The site on this helix-turn-helix transcriptional regulator from Actinomycetes posed a problem of mixed chemistry. Leucine, valine and proline side chains lay among arginines and carboxylates, spread over helices, strands and loops, so a binder had to cover nonpolar patches without leaving buried charges unpaired.

The target sequence was: MARATAPRKHSARPAPPRKRRYRERSGLTAALDVVGERWTLLLVRELLRAPRRYGELLEALPGIGTNLLVNRVRDLEAAGVLRRVLAPSPQSAVVYELTDRGRTLGPAVDALEAWGDASIDR

The starting binder, a nanobody, was: QVQLVESGGGLVQPGGSLRLSCAASGFPLIFFLLTWVRQAPGKGPEWIAVIIGPGYIERTDSTKGRFTISRDNAKNTLYLQMTSLKPEDTALYYCAKLLSIIGALDYRGPGTQVTVSS

Co-folded model of the target and the binder:
């Protein structure tokens, strides 16, 4: 991402608050740009477990607001981590699933969970 | 490099059981979409079951619950437990990695033959 503040495309309409961007450019900062927001890795973990309808994601992430979940899904879709598919069986439904690239986050999610489990169990 | 290698096929009498194995390398099975497919002589491929993550499983009705898909994460190996085998189960069985729950094979193994005959 550009470190210098990029000009806004519309001078008459305020831009949404910009999230801070890392000055460092590395594999880790690139990863954090995609998965570093609250709820995002929990959303990825749910999709590693199964394809999910939107309502199922809300149920699996208690306390997430609807607007925030929409934003997280949109951002991950734009980053190529998940997609929407029309699942034909048993009933037609739009579900979210991870892309092949998104599934490569699996080892990272597991490592963070193991690290966190060690802290909780002590 | 992705590899899938099946084993455990063979000749078995009707009513018998077999466990097929699919050893994977180049990727951890637990995070991806894995399926068993069979192809009988003169017929098209028939999807049997798919597994993703720790507990998401779908199976075809055609095996009527006689076949169970499972995985051993420590061995990075997918299994198909087959019971009450019938002559119509005779086929080449192979495992595959899918790109989506709606299909699209990414990679498949060469398969292992199962022959059910008296």
């Amino acid at each position: 991402m550009a470190r210098a503040t990029a000009p806004r495309k519309h001078s008459a309409r305020p831009a949404p608050p910009r999230k801070r961007r890392y000055r460092e450019r590395s594999g880790l900062t690139a990863a954090l740009d995609v998965v570093g927001e609250r709820w995002t890795l929990l959303l990825v973990r749910e999709l590693l477990r199964a394809p999910r309808r939107y309502g199922e994601l809300l149920e699996a992430l208690p306390g997430i607001g609807t607007n925030l979940l929409v934003n997280r899904v949109r951002d991950l879709e734009a980053a190529g981590v998940l997609r929407r598919v029309l699942a034909p069986s048993p009933q037609s439904a739009v579900v979210y699933e991870l892309t092949d690239r998104g599934r490569t986050l699996g080892p990272a999610v597991d490592a963070l969970e193991a690290w966190g489990d060690a802290s909780i169990d002590r | 490099q992705v590899q899938l290698v099946e084993s455990g096929g063979g000749l078995v009498q009707p009513g018998g059981s077999l466990r097929l194995s699919c050893a994977a390398s180049g990727f951890p099975l637990i995070f991806f979409l894995l399926t068993w497919v069979r192809q009988a002589p003169g017929k098209g491929p028939e999807w049997i079951a798919v597994i993703i993550g720790p507990g998401y499983i779908e199976r075809t009705d055609s095996t009527k619950g006689r076949f169970t898909i499972s995985r051993d994460n420590a061995k990075n190996t997918l299994y198909l437990q087959m019971t009450s085998l019938k002559p119509e189960d005779t086929a080449l069985y192979y495992c595959a990695k899918l790109l989506s729950i709606i299909g699209a094979l990414d990679y498949r193994g060469p398969g292992t033959q199962v022959t059910v005959s008296s």

Residues are numbered sequentially along each chain, not by an antibody scheme. All structures and changes in binding came from computation, and none from measurement.

## Round 1: F32W and I52W

In the starting binder, Phe32 of CDR1 rested on the target's Asp100, Arg103 and Thr104, and Ile52 of CDR2 also met Arg103. With both changed to tryptophan, computed binding went down sharply. No reliable complex could be modelled. Two indoles may have crowded Arg103, though neither was tested alone.

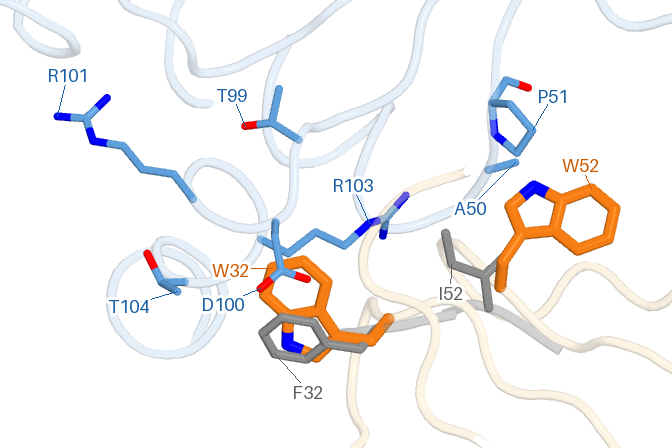
F32W and I52W overlaid on the earlier pose near target Pro51, Asp100 and Arg103, with old side chains gray, new ones orange and target residues blue. In every panel, a dashed line is a polar contact in that particular model; the text goes by what most predictions agree on, which may be fewer bonds.

## Round 2: F31V and I102F

The binder's Phe31 covered target Leu48, Gly106, Pro107 and Asp110, while Ile102 of CDR3 grazed Leu86 and Pro88. Together, F31V and I102F were expected to reduce affinity greatly, and the binding geometry became uncertain. Valine was probably too short to replace the ring, but the second mutation may have contributed.

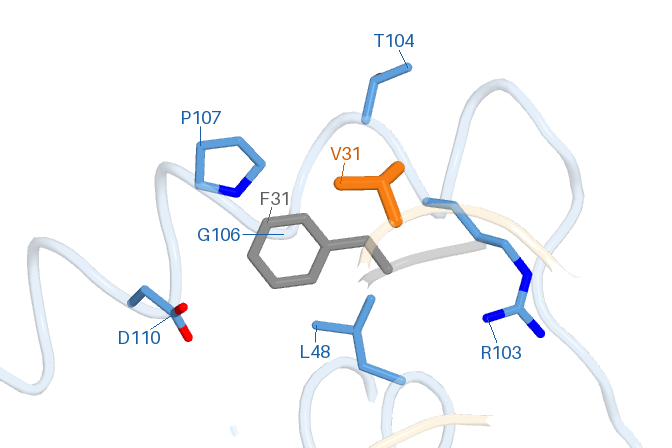
F31V overlaid on the earlier pose beside target Leu48, Gly106, Pro107 and Asp110.

## Round 3: K97N and S100D

In CDR3, Lys97 formed a salt bridge with target Asp100, and Ser100 hydrogen-bonded to target Glu97. Computed binding fell steeply with K97N and S100D, leaving no dependable model. Removing a positive charge and adding a negative one plausibly set the loop against these two carboxylates.

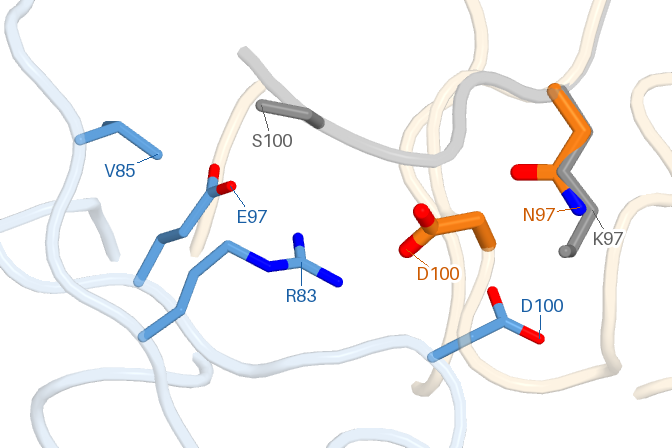
K97N and S100D superimposed on the earlier pose near target Arg83, Glu97 and Asp100.

## Round 4: I30R and F31Y

The binder's Ile30 had no steady partner, whereas Phe31 lay on the patch around target Pro107 and made a backbone hydrogen bond to Arg103. I30R with F31Y was expected to enhance affinity, and this variant replaced the start as the running best.

Arg30 formed a salt bridge with target Asp110. Tyr31 kept the old contacts and added a hydrogen bond to the same aspartate. Both suited a carboxylate at the edge of a nonpolar patch, and this round could not divide the credit.

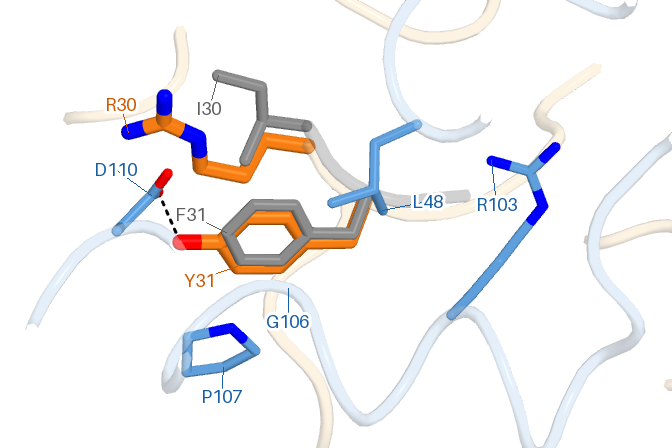
I30R and F31Y with target Leu48, Arg103, Pro107 and Asp110.

## Round 5: Y31V and F32N

These mutations replaced the neighbouring CDR1 rings, which between them covered target Leu48 and the helix from Asp100 to Asp110. Computed binding dropped far below the running best. The binder could not be placed with confidence, probably because two small side chains left too little surface against the helix.

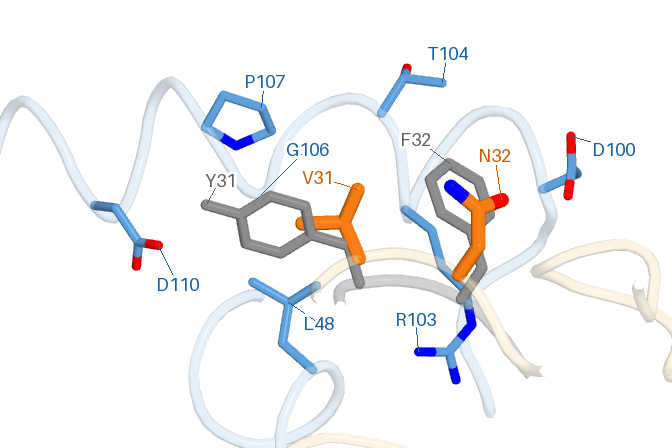
Y31V and F32N overlaid on the earlier pose along target Asp100, Arg103, Pro107 and Asp110.

## Round 6: Y31N and I101Y

The binder's Tyr31 occupied the Pro107 patch, and its Ile101 lay against target Pro51, Val85 and Glu97. Substituting asparagine and tyrosine, respectively, was expected to reduce affinity severely. No trustworthy arrangement emerged. Lost packing at position 31, excess bulk at 101, or both could have been responsible.

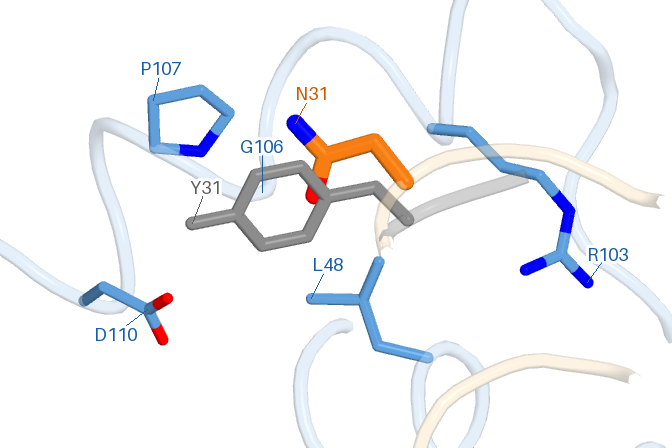
Y31N superimposed on the earlier pose near target Leu48, Pro107 and Asp110.

## Round 7: L33E

The binder's Leu33 leaned on target Arg103. With glutamate in its place, computed binding went down by a wide margin. A salt bridge might have seemed likely, but there was no reliable structure to explain the result. Possibly the carboxylate was costly to strip of water, or was repelled by nearby target Glu97.

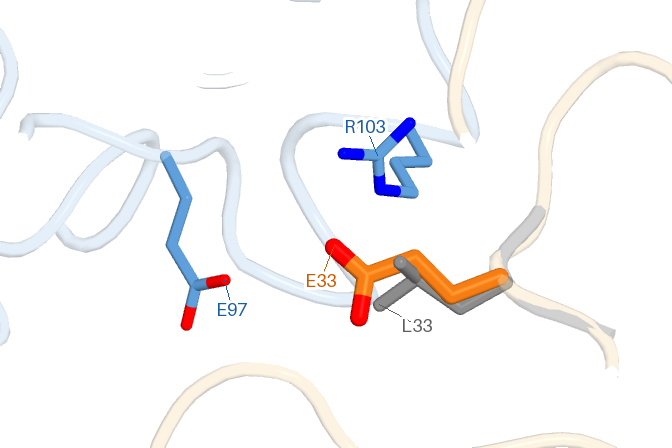
L33E overlaid on the earlier pose with target Glu97 and Arg103.

## Round 8: F32R

Arginine replaced the binder ring that touched target Asp100, Arg103 and Thr104. Computed binding went down. Arg32 gained a salt bridge with Asp100 but gave up the ring's packing, while binder Ile52 settled against Pro51. An ion pair apparently could not repay the lost aromatic surface.

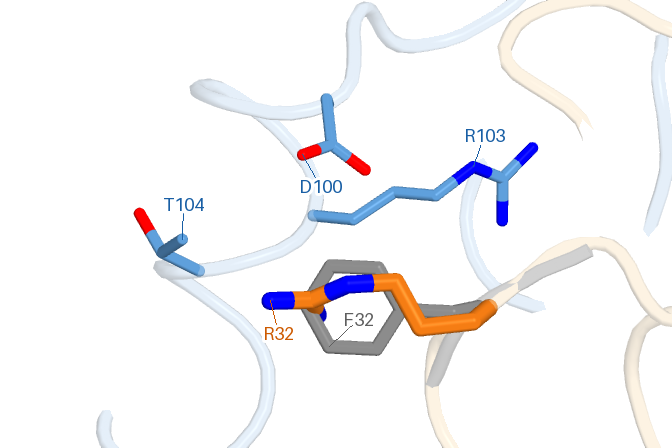
F32R beside target Asp100, Arg103 and Thr104.

## Round 9: I52A and I102T

In the running best, Ile52 only brushed target Arg49, Pro51 and Arg103, and Ile102 rested on Val85. I52A and I102T left computed binding about level and were not kept. Ala52 remained in marginal contact, Thr102 still met Val85, and binder Ile101 picked up Ala87. Neither replaced isoleucine seemed essential.

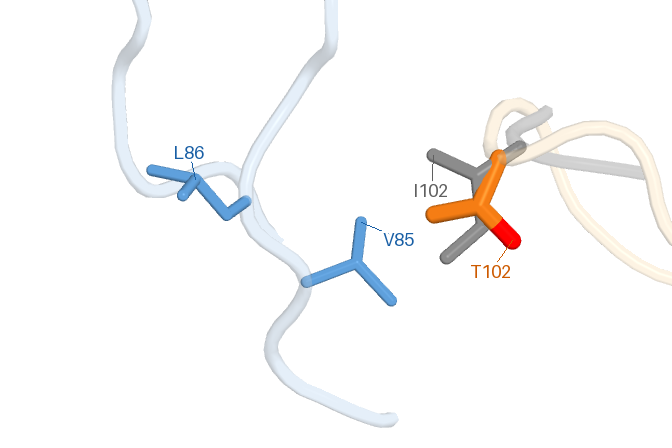
I102T beside target Val85 and Leu86.

## Round 10: Y31G

This mutation removed the binder side chain that spanned target Leu48, Gly106, Pro107 and Asp110. It was expected to reduce affinity greatly. Gly31 retained only the backbone hydrogen bond to Arg103. Elsewhere, binder Arg30 and Ile52 gained packing, and Leu99 lost its contact with target Asp100. As a lone mutation, Y31G pointed to the ring as an anchor, consistent with the earlier valine and asparagine variants.

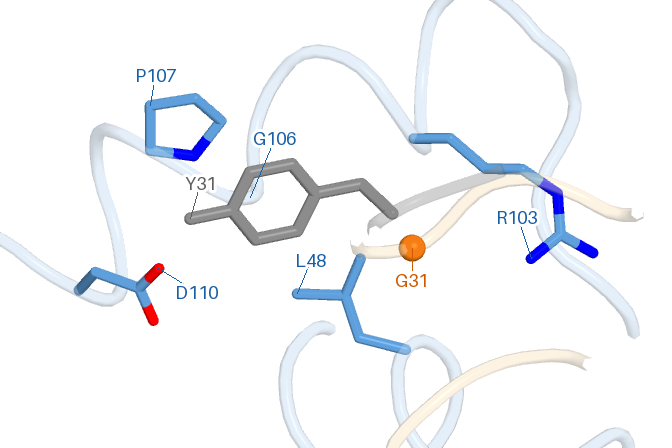
Y31G with target Leu48, Arg103, Gly106, Pro107 and Asp110.

## Round 11: S100R and I102F

The binder's Ser100 hydrogen-bonded to target Glu97, and its Ile102 touched Val85. After S100R and I102F, computed binding fell heavily. Phe102 spread over Val85, Ala87 and Pro88, but Arg100 lost the hydrogen bond and pressed against target Arg83. Binder Leu99 and Ile101 also lost packing. Charge repulsion was a likely cause, although either larger residue could have disturbed the loop.

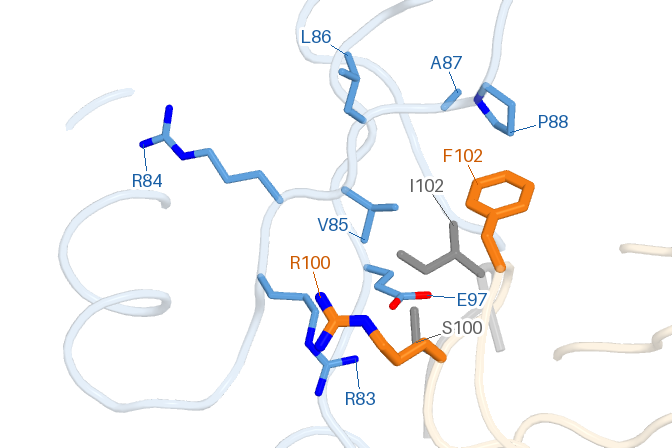
S100R and I102F among target Arg83, Val85, Ala87, Pro88 and Glu97.

## Round 12: I52Q

Glutamine replaced the binder isoleucine that skimmed target Arg49, Pro51 and Arg103. Computed binding went up, and I52Q joined I30R and F31Y in the running best.

Gln52 hydrogen-bonded to the backbone of target Leu47 and Leu48 and to Arg103, although binder Leu99 slipped off Asp100. An amide both donates and accepts hydrogen bonds, so it probably satisfied polar groups that isoleucine and alanine could not, without tryptophan's bulk.

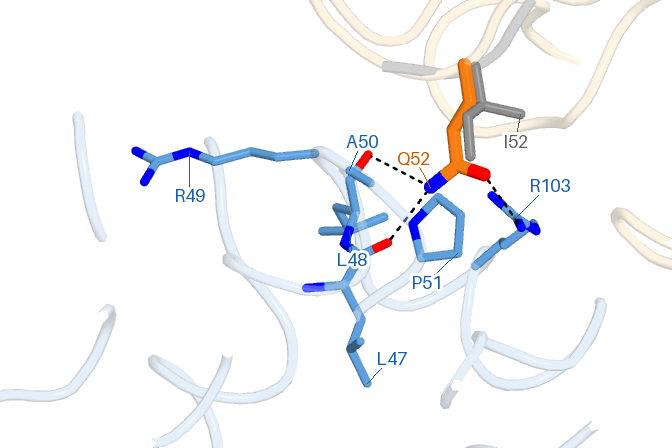
I52Q with target Leu47, Leu48 and Arg103.

## Round 13: F32H and D106Y

The binder's Phe32 lay on target Asp100 and Arg103, and its Asp106 sat near the like charge of Asp100. F32H with D106Y was expected to reduce affinity. His32 held only Arg103, and Tyr106 scarcely reached Asp100. Poorer packing by the smaller, more polar ring may have outweighed any relief of repulsion, but the effects were not separated.

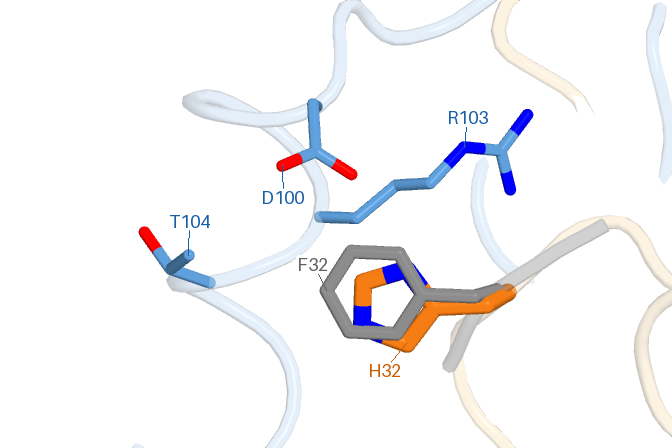
F32H near target Asp100, Arg103 and Thr104.

## Round 14: R30Y

Tyrosine replaced the binder arginine that paired with target Asp110. Computed binding was essentially unchanged, and the running best kept Arg30. Tyr30 made only glancing contact with Asp110, while binder Leu33 closed in on Arg103. The salt bridge thus appeared dispensable, suggesting, without proving, that F31Y had mattered more in round 4.

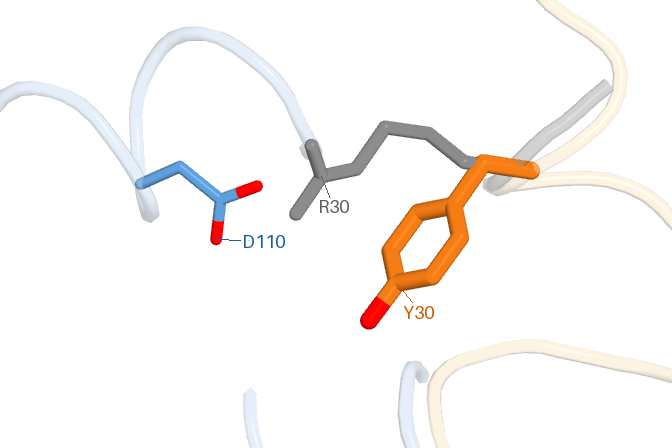
R30Y beside target Asp110.

## Round 15: K97R and I101R

The binder's Lys97 paired with target Asp100, while its Ile101 sat on Pro51 and Val85 and made a backbone hydrogen bond to Glu97. With arginine at both positions, computed binding went down drastically, and no credible complex was obtained. Since K97R preserved charge, placing a guanidinium on the nonpolar patch seemed the likelier cause, though this was not tested alone.

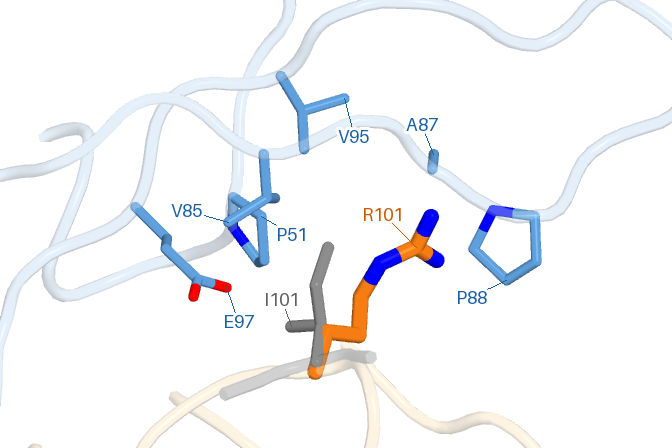
I101R overlaid on the earlier pose near target Pro51, Val85, Val95 and Glu97.

## Round 16: L33V and G55D

In the running best, Leu33 touched target Arg103 only lightly, and Gly55 of CDR2 had no lasting contact. L33V and G55D were expected to enhance affinity, and both were kept.

Asp55 formed salt bridges with target Arg49 and Arg52, packed against Arg49 and shared a backbone-to-backbone hydrogen bond with it. Binder Gln52 gained packing on Arg103, and Leu99 returned to Asp100. Val33 remained peripheral, so the contacts suggested charge pairing as the source of the gain, although neither mutation was isolated.

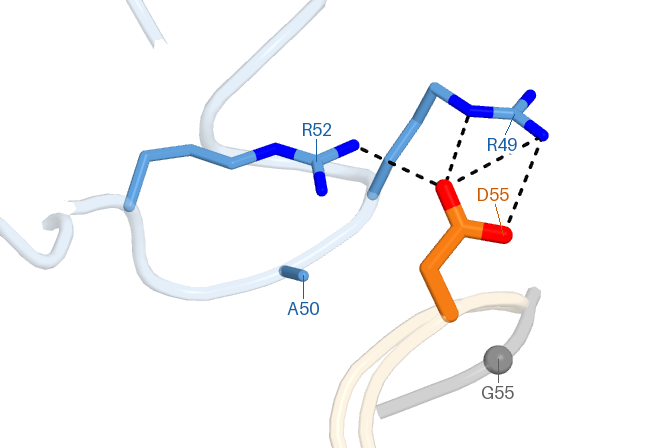
G55D near target Arg49, Ala50 and Arg52, with the old binder overlaid on the new pose.

## The resulting design

The best design overall came from round 16 and carried I30R, F31Y, L33V, I52Q and G55D. Its computed binding was far above that of the start, and its interface was modelled with confidence.

Its sequence was: QVQLVESGGGLVQPGGSLRLSCAASGFPLRYFVLTWVRQAPGKGPEWIAVIQGPDYIERTDSTKGRFTISRDNAKNTLYLQMTSLKPEDTALYYCAKLLSIIGALDYRGPGTQVTVSS

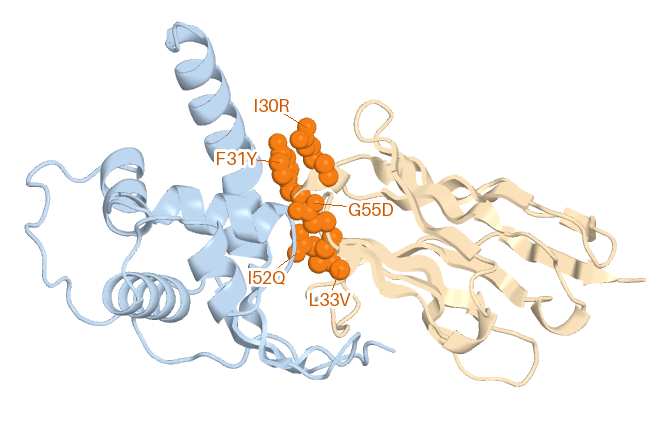
The final complex, with the target pale blue, the binder pale orange and the mutated side chains as orange spheres.

## What the target wanted

The predictions favored two aromatic residues in CDR1: tyrosine at 31, covering the target's Leu48 and Pro107 patch and bonding to Asp110, and phenylalanine at 32, against Asp100 and Arg103. In CDR2 they favored an amide at 52 for the target's backbone and Arg103, and probably a carboxylate at 55 for Arg49 and Arg52. CDR3 did best with Lys97 and Ser100 facing the target's carboxylates and Ile101 on Pro51 and Val85, although these were mutated only in pairs.

Binder positions 30 and 102 appeared more forgiving. The predictions argued against losing either CDR1 ring or putting an acid at 33 and, less directly, against tryptophans at 32 and 52, either charge at 100, and a bulky or charged residue at 101.